Q: What is the target?

A: It is KdsC from Gemmatimonadota, 3-deoxy-D-manno-octulosonate 8-phosphate phosphatase, an enzyme that helps make a sugar found in bacterial lipopolysaccharide. The sequence may be one domain of it.

Target sequence: MPQTTARQIRLVVFDVDGVMTDGGIYMGEAGDGNPLELKRFNVQDGLGIKFLQAANLQVALLSGRVSEATRMRAAELGVRDVFQDAGARKIPVLQRLLDARGLGWSAVALLGDDLADLPVLRRVGLPATVADAAPEVLRVAAWQSTRRGGHGAVREFVEALLRARGEWTGLVDEYCRKRSG

Q: What is the binder?

A: It is a nanobody of 125 residues, numbered sequentially along the chain shown. CDR1, CDR2 and CDR3 are its three binding loops.

Starting binder sequence: QVQLVETGGGLVQTGGSLRLSCKASGRITDNAVFGWFRQAPGKERDFVAKIGLFLDVTTYADSVKGRFTISRDNASNMVYLLMNNLKPEDTAVYYCAAPNLLSGSGLRPDEYDYWGQGTQVTVSS

Q: What does the target's site look like, and how does the starting design sit on it?

A: One part is a mostly greasy helical surface, with L47, F51 and A54 on one helix and L171 and Y175 on another, and with K50, E174 and K178 adding charge. The other part is a loop, G78 to D81, with R101 nearby. In the starting model, binder F54 and L55 in CDR2 cover the greasy surface, while D56 pairs with target K178. In CDR1, D30 pairs with target K50. In CDR3, L101, L102 and S103 line the loop, and D113 pairs with target R80.

Q: How is each change judged?

A: Computation alone supplies both the structures and the verdicts on whether binding rises, falls or holds; nothing here is measured.

## Round 1: D30→T / F54→G / L55→F

Q: What do these three substitutions, one in CDR1 and two in CDR2, do together?

A: Predicted binding is much weaker, so the starting design remains the best design so far. Before the change, D30 pairs with target K50, F54 covers L47, K50, F51 and Y175, and L55 rests against A54, L171, E174 and Y175. The variant yields no interface that can be trusted. Glycine has no side chain to replace the ring of F54, which probably hurts, but the three changes are not separated.

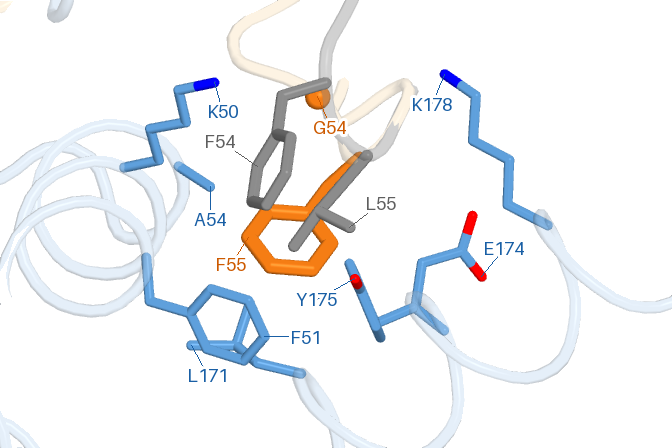
Binder F54→G and L55→F laid onto the earlier pose, near target K50, F51, A54, L171, E174, Y175 and K178; old side chains are gray, new ones orange and the target's blue. Dashes in these pictures mark polar contacts in a single prediction; the text counts only contacts that most of the models share.

## Round 2: L102→I

Q: What if CDR3 residue L102 becomes its close relative isoleucine?

A: Predicted binding is much stronger, and I102 is carried forward. Before and after, this residue lies against target Q53 while its backbone hydrogen-bonds with the backbone of G78 and R80. Both side chains are greasy and equal in size, differing only in where they branch. The listed contacts therefore do not explain the gain.

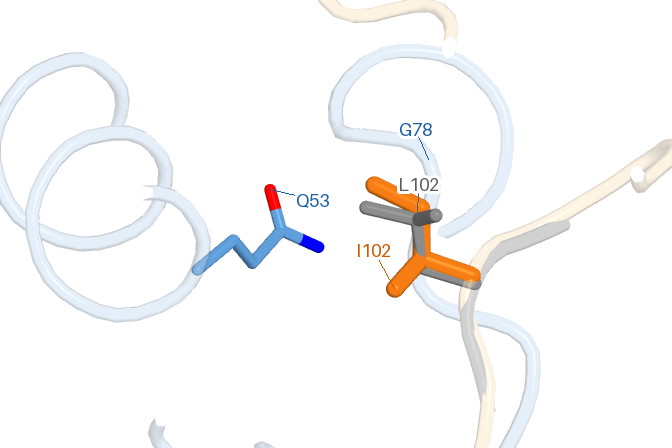
Binder L102→I beside target Q53 and G78.

## Round 3: S105→A

Q: How does the best design so far respond when S105, also in CDR3, loses its hydroxyl group?

A: Much weaker predicted binding is the result, and S105 stays. The serine only brushes target Q58, and the alanine keeps no steady contact. The larger differences lie nearby: I102 no longer rests against Q53, and binder R108 comes close to target R101. Two positive charges repel, so that approach may contribute to the loss.

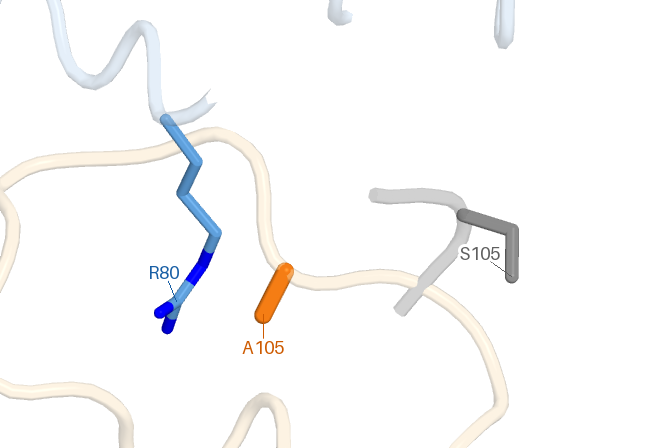
Binder S105→A, with the old binder laid onto the new pose, near target R80.

## Round 4: D56→S / D110→N / E111→T

Q: Three acidic residues, one in CDR2 and two in CDR3, become uncharged. What follows?

A: Binding is predicted to be much weaker, and none of the three is kept. D56 forms a salt bridge with target K178, despite lying near the like-charged E174, whereas D110 and E111 only graze R80. The variant has no dependable modelled interface. Serine cannot supply the charge that pairs with K178, a likely cost, though the other two changes may share the blame.

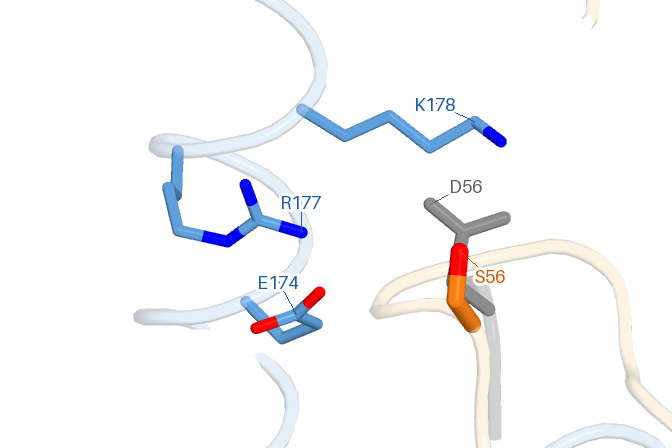
Binder D56→S laid onto the earlier pose, near target E174, R177 and K178.

## Round 5: V57→A

Q: What does trimming V57, at the end of the CDR2 contact stretch, do?

A: It leaves predicted binding much weaker, so valine stays. V57 makes only light contact with target A54, N56 and L171, and no trustworthy interface emerges with alanine. Alanine is smaller and offers less greasy surface, which may matter here, but such light contacts do not fully account for so large a drop.

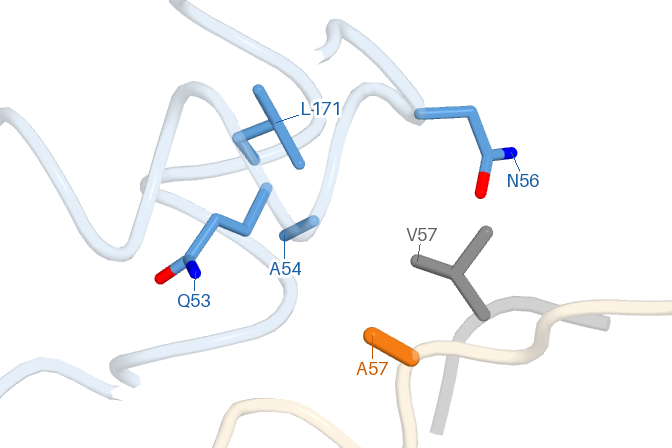
Binder V57→A near target Q53, A54, N56 and L171.

## Round 6: D56→T / R108→D / D113→N

Q: What if D56 becomes threonine while two charged CDR3 residues also change?

A: The best design so far is unchanged, because predicted binding is much weaker. D56 again starts in its salt bridge with target K178. In this design R108 merely skims A100, and D113 does the same at R80. The variant's placement on the target is not reliable. Threonine, like serine, has no charge to offer K178, which plausibly hurts, but the round cannot isolate that effect.

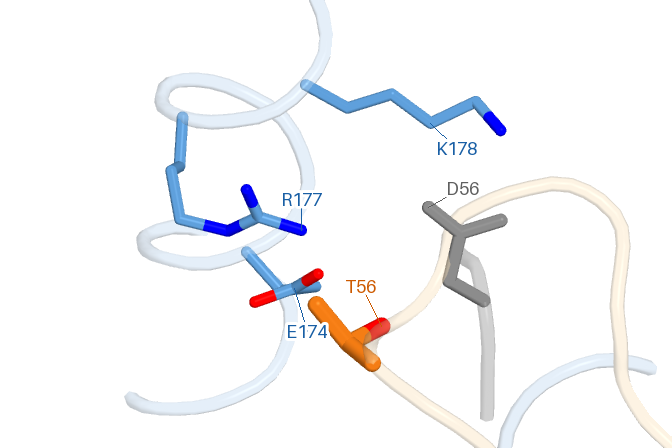
Binder D56→T laid onto the earlier pose, near target E174, R177 and K178.

## Round 7: N31→D / L55→F / D56→Q

Q: What is the combined effect of a new acid in CDR1, a larger ring at position 55 and a neutral residue at position 56?

A: Again predicted binding is much weaker, and all three are set aside. N31 hydrogen-bonds to the backbone of target L77, L55 nestles among F51, A54, L171, E174 and Y175, and D56 pairs with K178. None of these contacts can be confirmed in the variant. Glutamine is polar but uncharged, so losing the salt bridge is one likely cost among several possible ones.

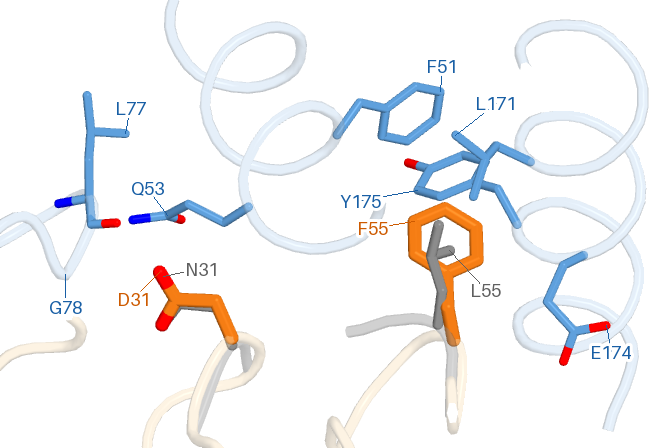
Binder N31→D and L55→F laid onto the earlier pose, near target F51, Q53, L77, G78, L171, E174 and Y175.

## Round 8: F54→Q / L55→V / E111→Y

Q: Can CDR2 take a polar residue at 54 and a smaller greasy one at 55, with tyrosine at CDR3 position 111?

A: Not according to the model: predicted binding is much weaker, and the previous residues remain. F54 covers target L47, K50, F51 and Y175, L55 sits beside it on the same surface, and E111 hardly meets R80. The new version gives no firm interface. Glutamine is a poor stand-in for a greasy aromatic ring, which may explain part of the loss.

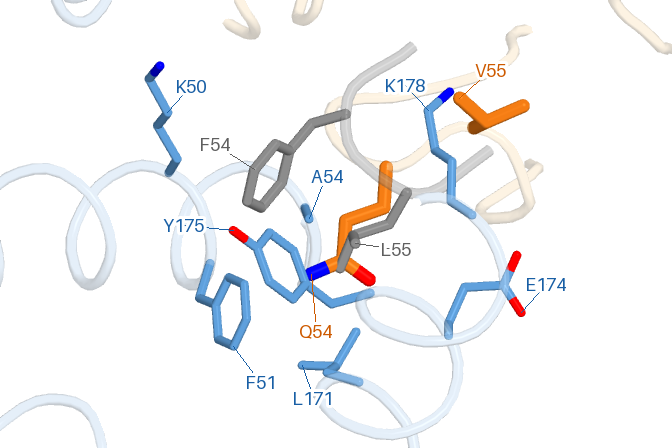
Binder F54→Q and L55→V laid onto the earlier pose, near target K50, F51, A54, L171, E174, Y175 and K178.

## Round 9: L101→M

Q: What happens when L101, the CDR3 leucine facing the target loop, becomes methionine?

A: Predicted binding is weaker, though the drop is smaller than in the preceding round, and L101 stays. Both side chains rest against target A75, G78, V79 and R80. Methionine is also greasy but more flexible, which might cost something on binding; the contacts themselves show no difference.

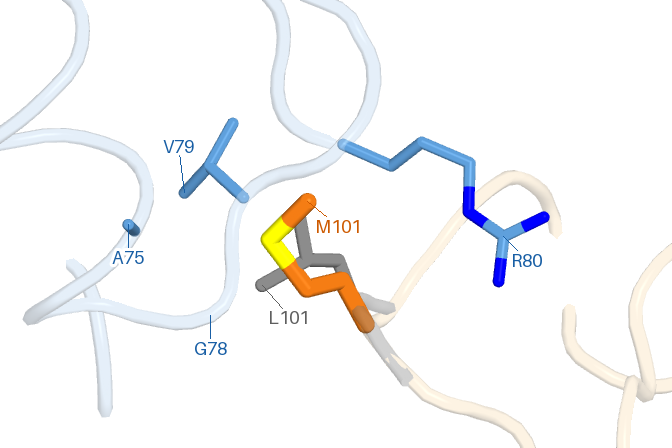
Binder L101→M near target A75, G78, V79 and R80.

## Round 10: G104→A

Q: What does adding a single methyl group at G104 in CDR3 do?

A: Predicted binding becomes much weaker, and glycine is retained. G104 lightly touches target Q58, D81 and R101, and with alanine the modelled interface is no longer dependable. Alanine is larger than glycine, so there may be little spare room here.

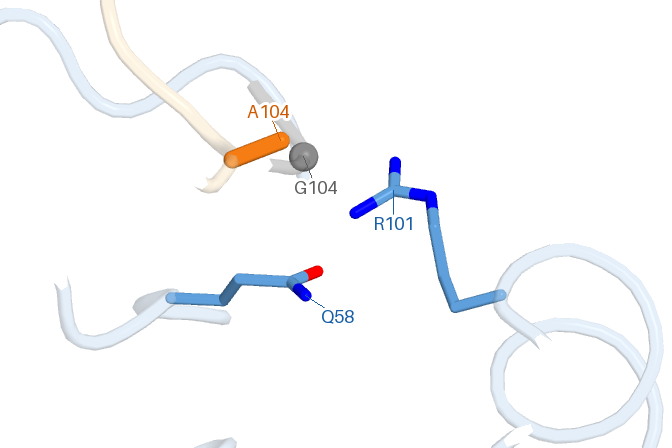
Binder G104→A near target Q58 and R101.

## Round 11: G106→L

Q: Two positions along CDR3, what if glycine gives way to the much bulkier leucine?

A: This time predicted binding is stronger, and L106 joins the best design so far. Neither residue has steady contact with the target. The one gain listed is elsewhere: binder N31 now also hydrogen-bonds to target Q53. That may help, but how a change at 106 brings it about is not shown.

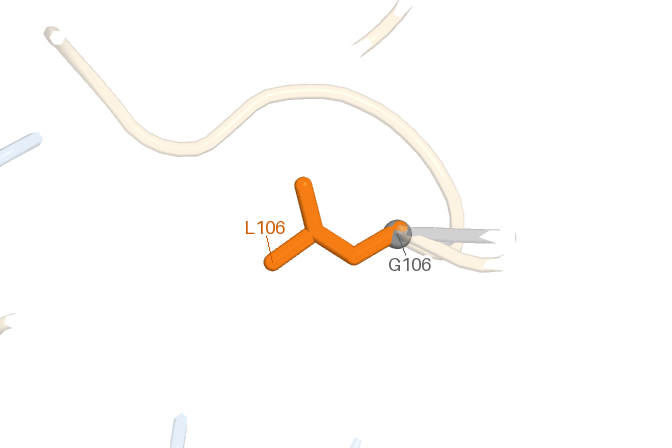
Binder G106→L, with no target residue close enough to be drawn.

## Round 12: N31→S

Q: How does CDR1 fare when N31 becomes serine?

A: Predicted binding is much weaker, so N31 is kept. The asparagine lies against target K50 and hydrogen-bonds to Q53 and to the backbone of L77. No reliable set of contacts replaces these. Serine is polar too, but shorter, and probably cannot cover the same ground.

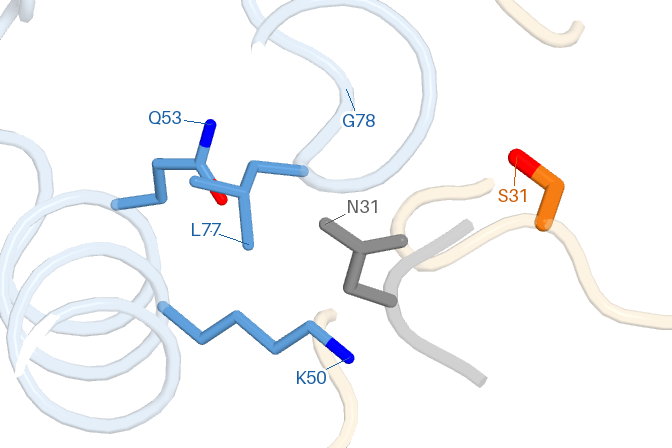
Binder N31→S laid onto the earlier pose, near target K50, Q53, L77 and G78.

## Round 13: L53→N / F54→D / G104→A

Q: What do two more polar CDR2 residues do alongside alanine at 104?

A: Much weaker predicted binding means that all three are dropped. L53 reaches target K178 through its backbone, F54 covers the greasy helical surface, and G104 has its light contacts. The variant's interface cannot be trusted. A charged aspartate is likely to suit that greasy surface badly, but G104→A alone already gave a large loss, so the CDR2 changes cannot be judged separately.

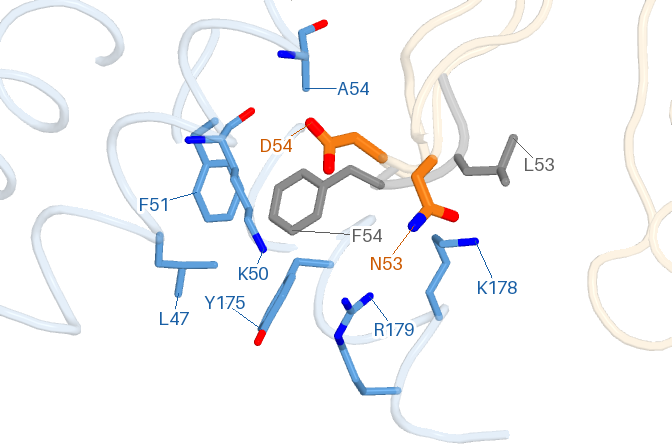
Binder L53→N and F54→D laid onto the earlier pose, near target L47, K50, F51, A54, Y175, K178 and R179.

## Round 14: G52→L / P99→V / D110→S

Q: What if CDR2 gains a leucine at 52 while CDR3 changes at 99 and 110?

A: Predicted binding is stronger, and all three substitutions are carried forward. G52 had no steady contact, whereas L52 lies against target Q53 and A54, and F54 now reaches A54 too. V99 only skims R80, as P99 did, and position 110 stays out of steady contact. Some contacts disappear: D30 with K50, N31 with Q53, and the L53 backbone with K178. Added greasy surface at 52 may outweigh them, but the trio was not split.

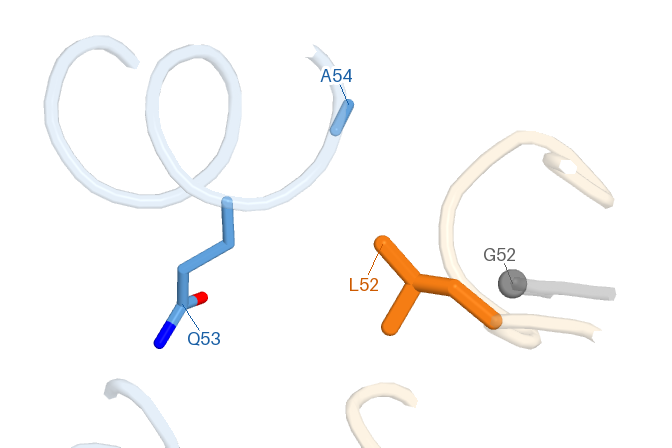
Binder G52→L near target Q53 and A54.

## Round 15: N31→Q / G104→A / D113→Y

Q: What do a longer CDR1 amide, alanine at 104 and tyrosine at 113 do together?

A: They leave predicted binding much weaker, and the best design so far stands. N31 now rests on target K50 and hydrogen-bonds to the backbone of E76, while D113 forms a salt bridge with R80. The variant offers no interface to rely on. Tyrosine lacks the charge that pairs with R80, a possible cost, but G104→A is again present and was harmful alone in the model.

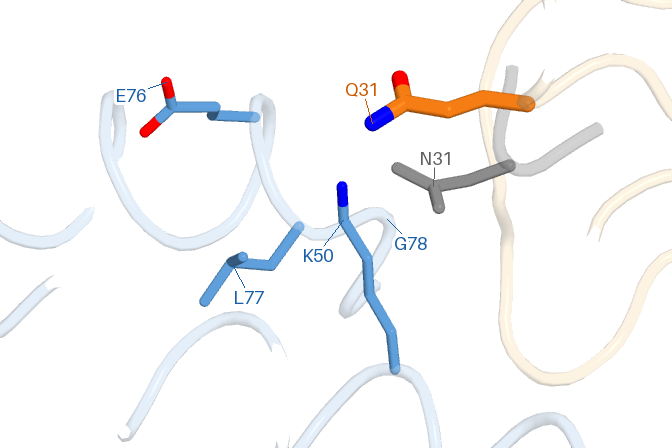
Binder N31→Q near target K50, E76, L77 and G78.

## The overall best

Q: Which design comes out on top?

A: It is the one from round 14, carrying G52→L, P99→V, L102→I, G106→L and D110→S. Its predicted binding is much stronger than the starting design's, and its modelled interface is confident.

Final binder sequence: QVQLVETGGGLVQTGGSLRLSCKASGRITDNAVFGWFRQAPGKERDFVAKILLFLDVTTYADSVKGRFTISRDNASNMVYLLMNNLKPEDTAVYYCAAVNLISGSLLRPSEYDYWGQGTQVTVSS

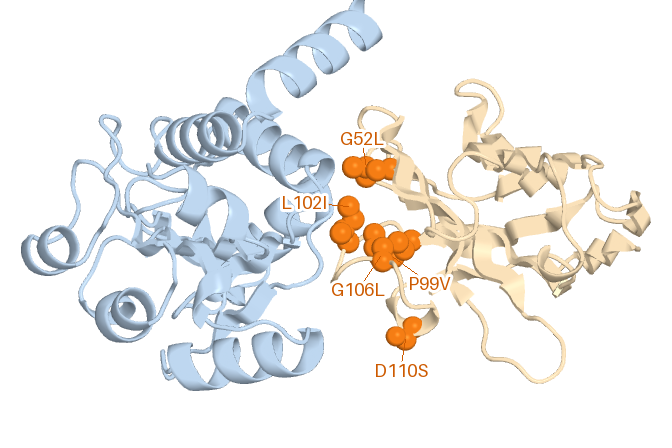
The whole final complex, with the target pale blue, the binder pale orange and the side chains that differ from the start shown as orange spheres.

## What this target wants from a binder

Q: Which positions carry the interface, and what should they hold?

A: The predictions favor greasy CDR2 residues against the target's helices: F54 and L55, supported by V57 and probably L52. Glycine, glutamine and aspartate at 54, and phenylalanine and valine at 55, all appeared in much weaker variants, but always with other changes. An acid at 56 seems suited to target K178; serine, threonine and glutamine there also fared badly, again only in combinations.

In CDR3, the predictions favor leucine at 101 and isoleucine at 102 along the target loop, with S103 reaching D81 and R101, and D113 pairing with R80. In CDR1, N31 looks well matched: serine alone was much weaker, and aspartate and glutamine were too, in combinations.

Q: What is best avoided?

A: The model speaks against filling G104, even with a methyl group, and against trimming S105 or V57. Yet glycine is not sacred everywhere: leucine at 106 improved the prediction without touching the target. Nor is every contact essential, since the D30 pairing with K50 vanished in a design predicted to bind more strongly. Contacts are a useful guide here, but they leave some of the largest effects unexplained.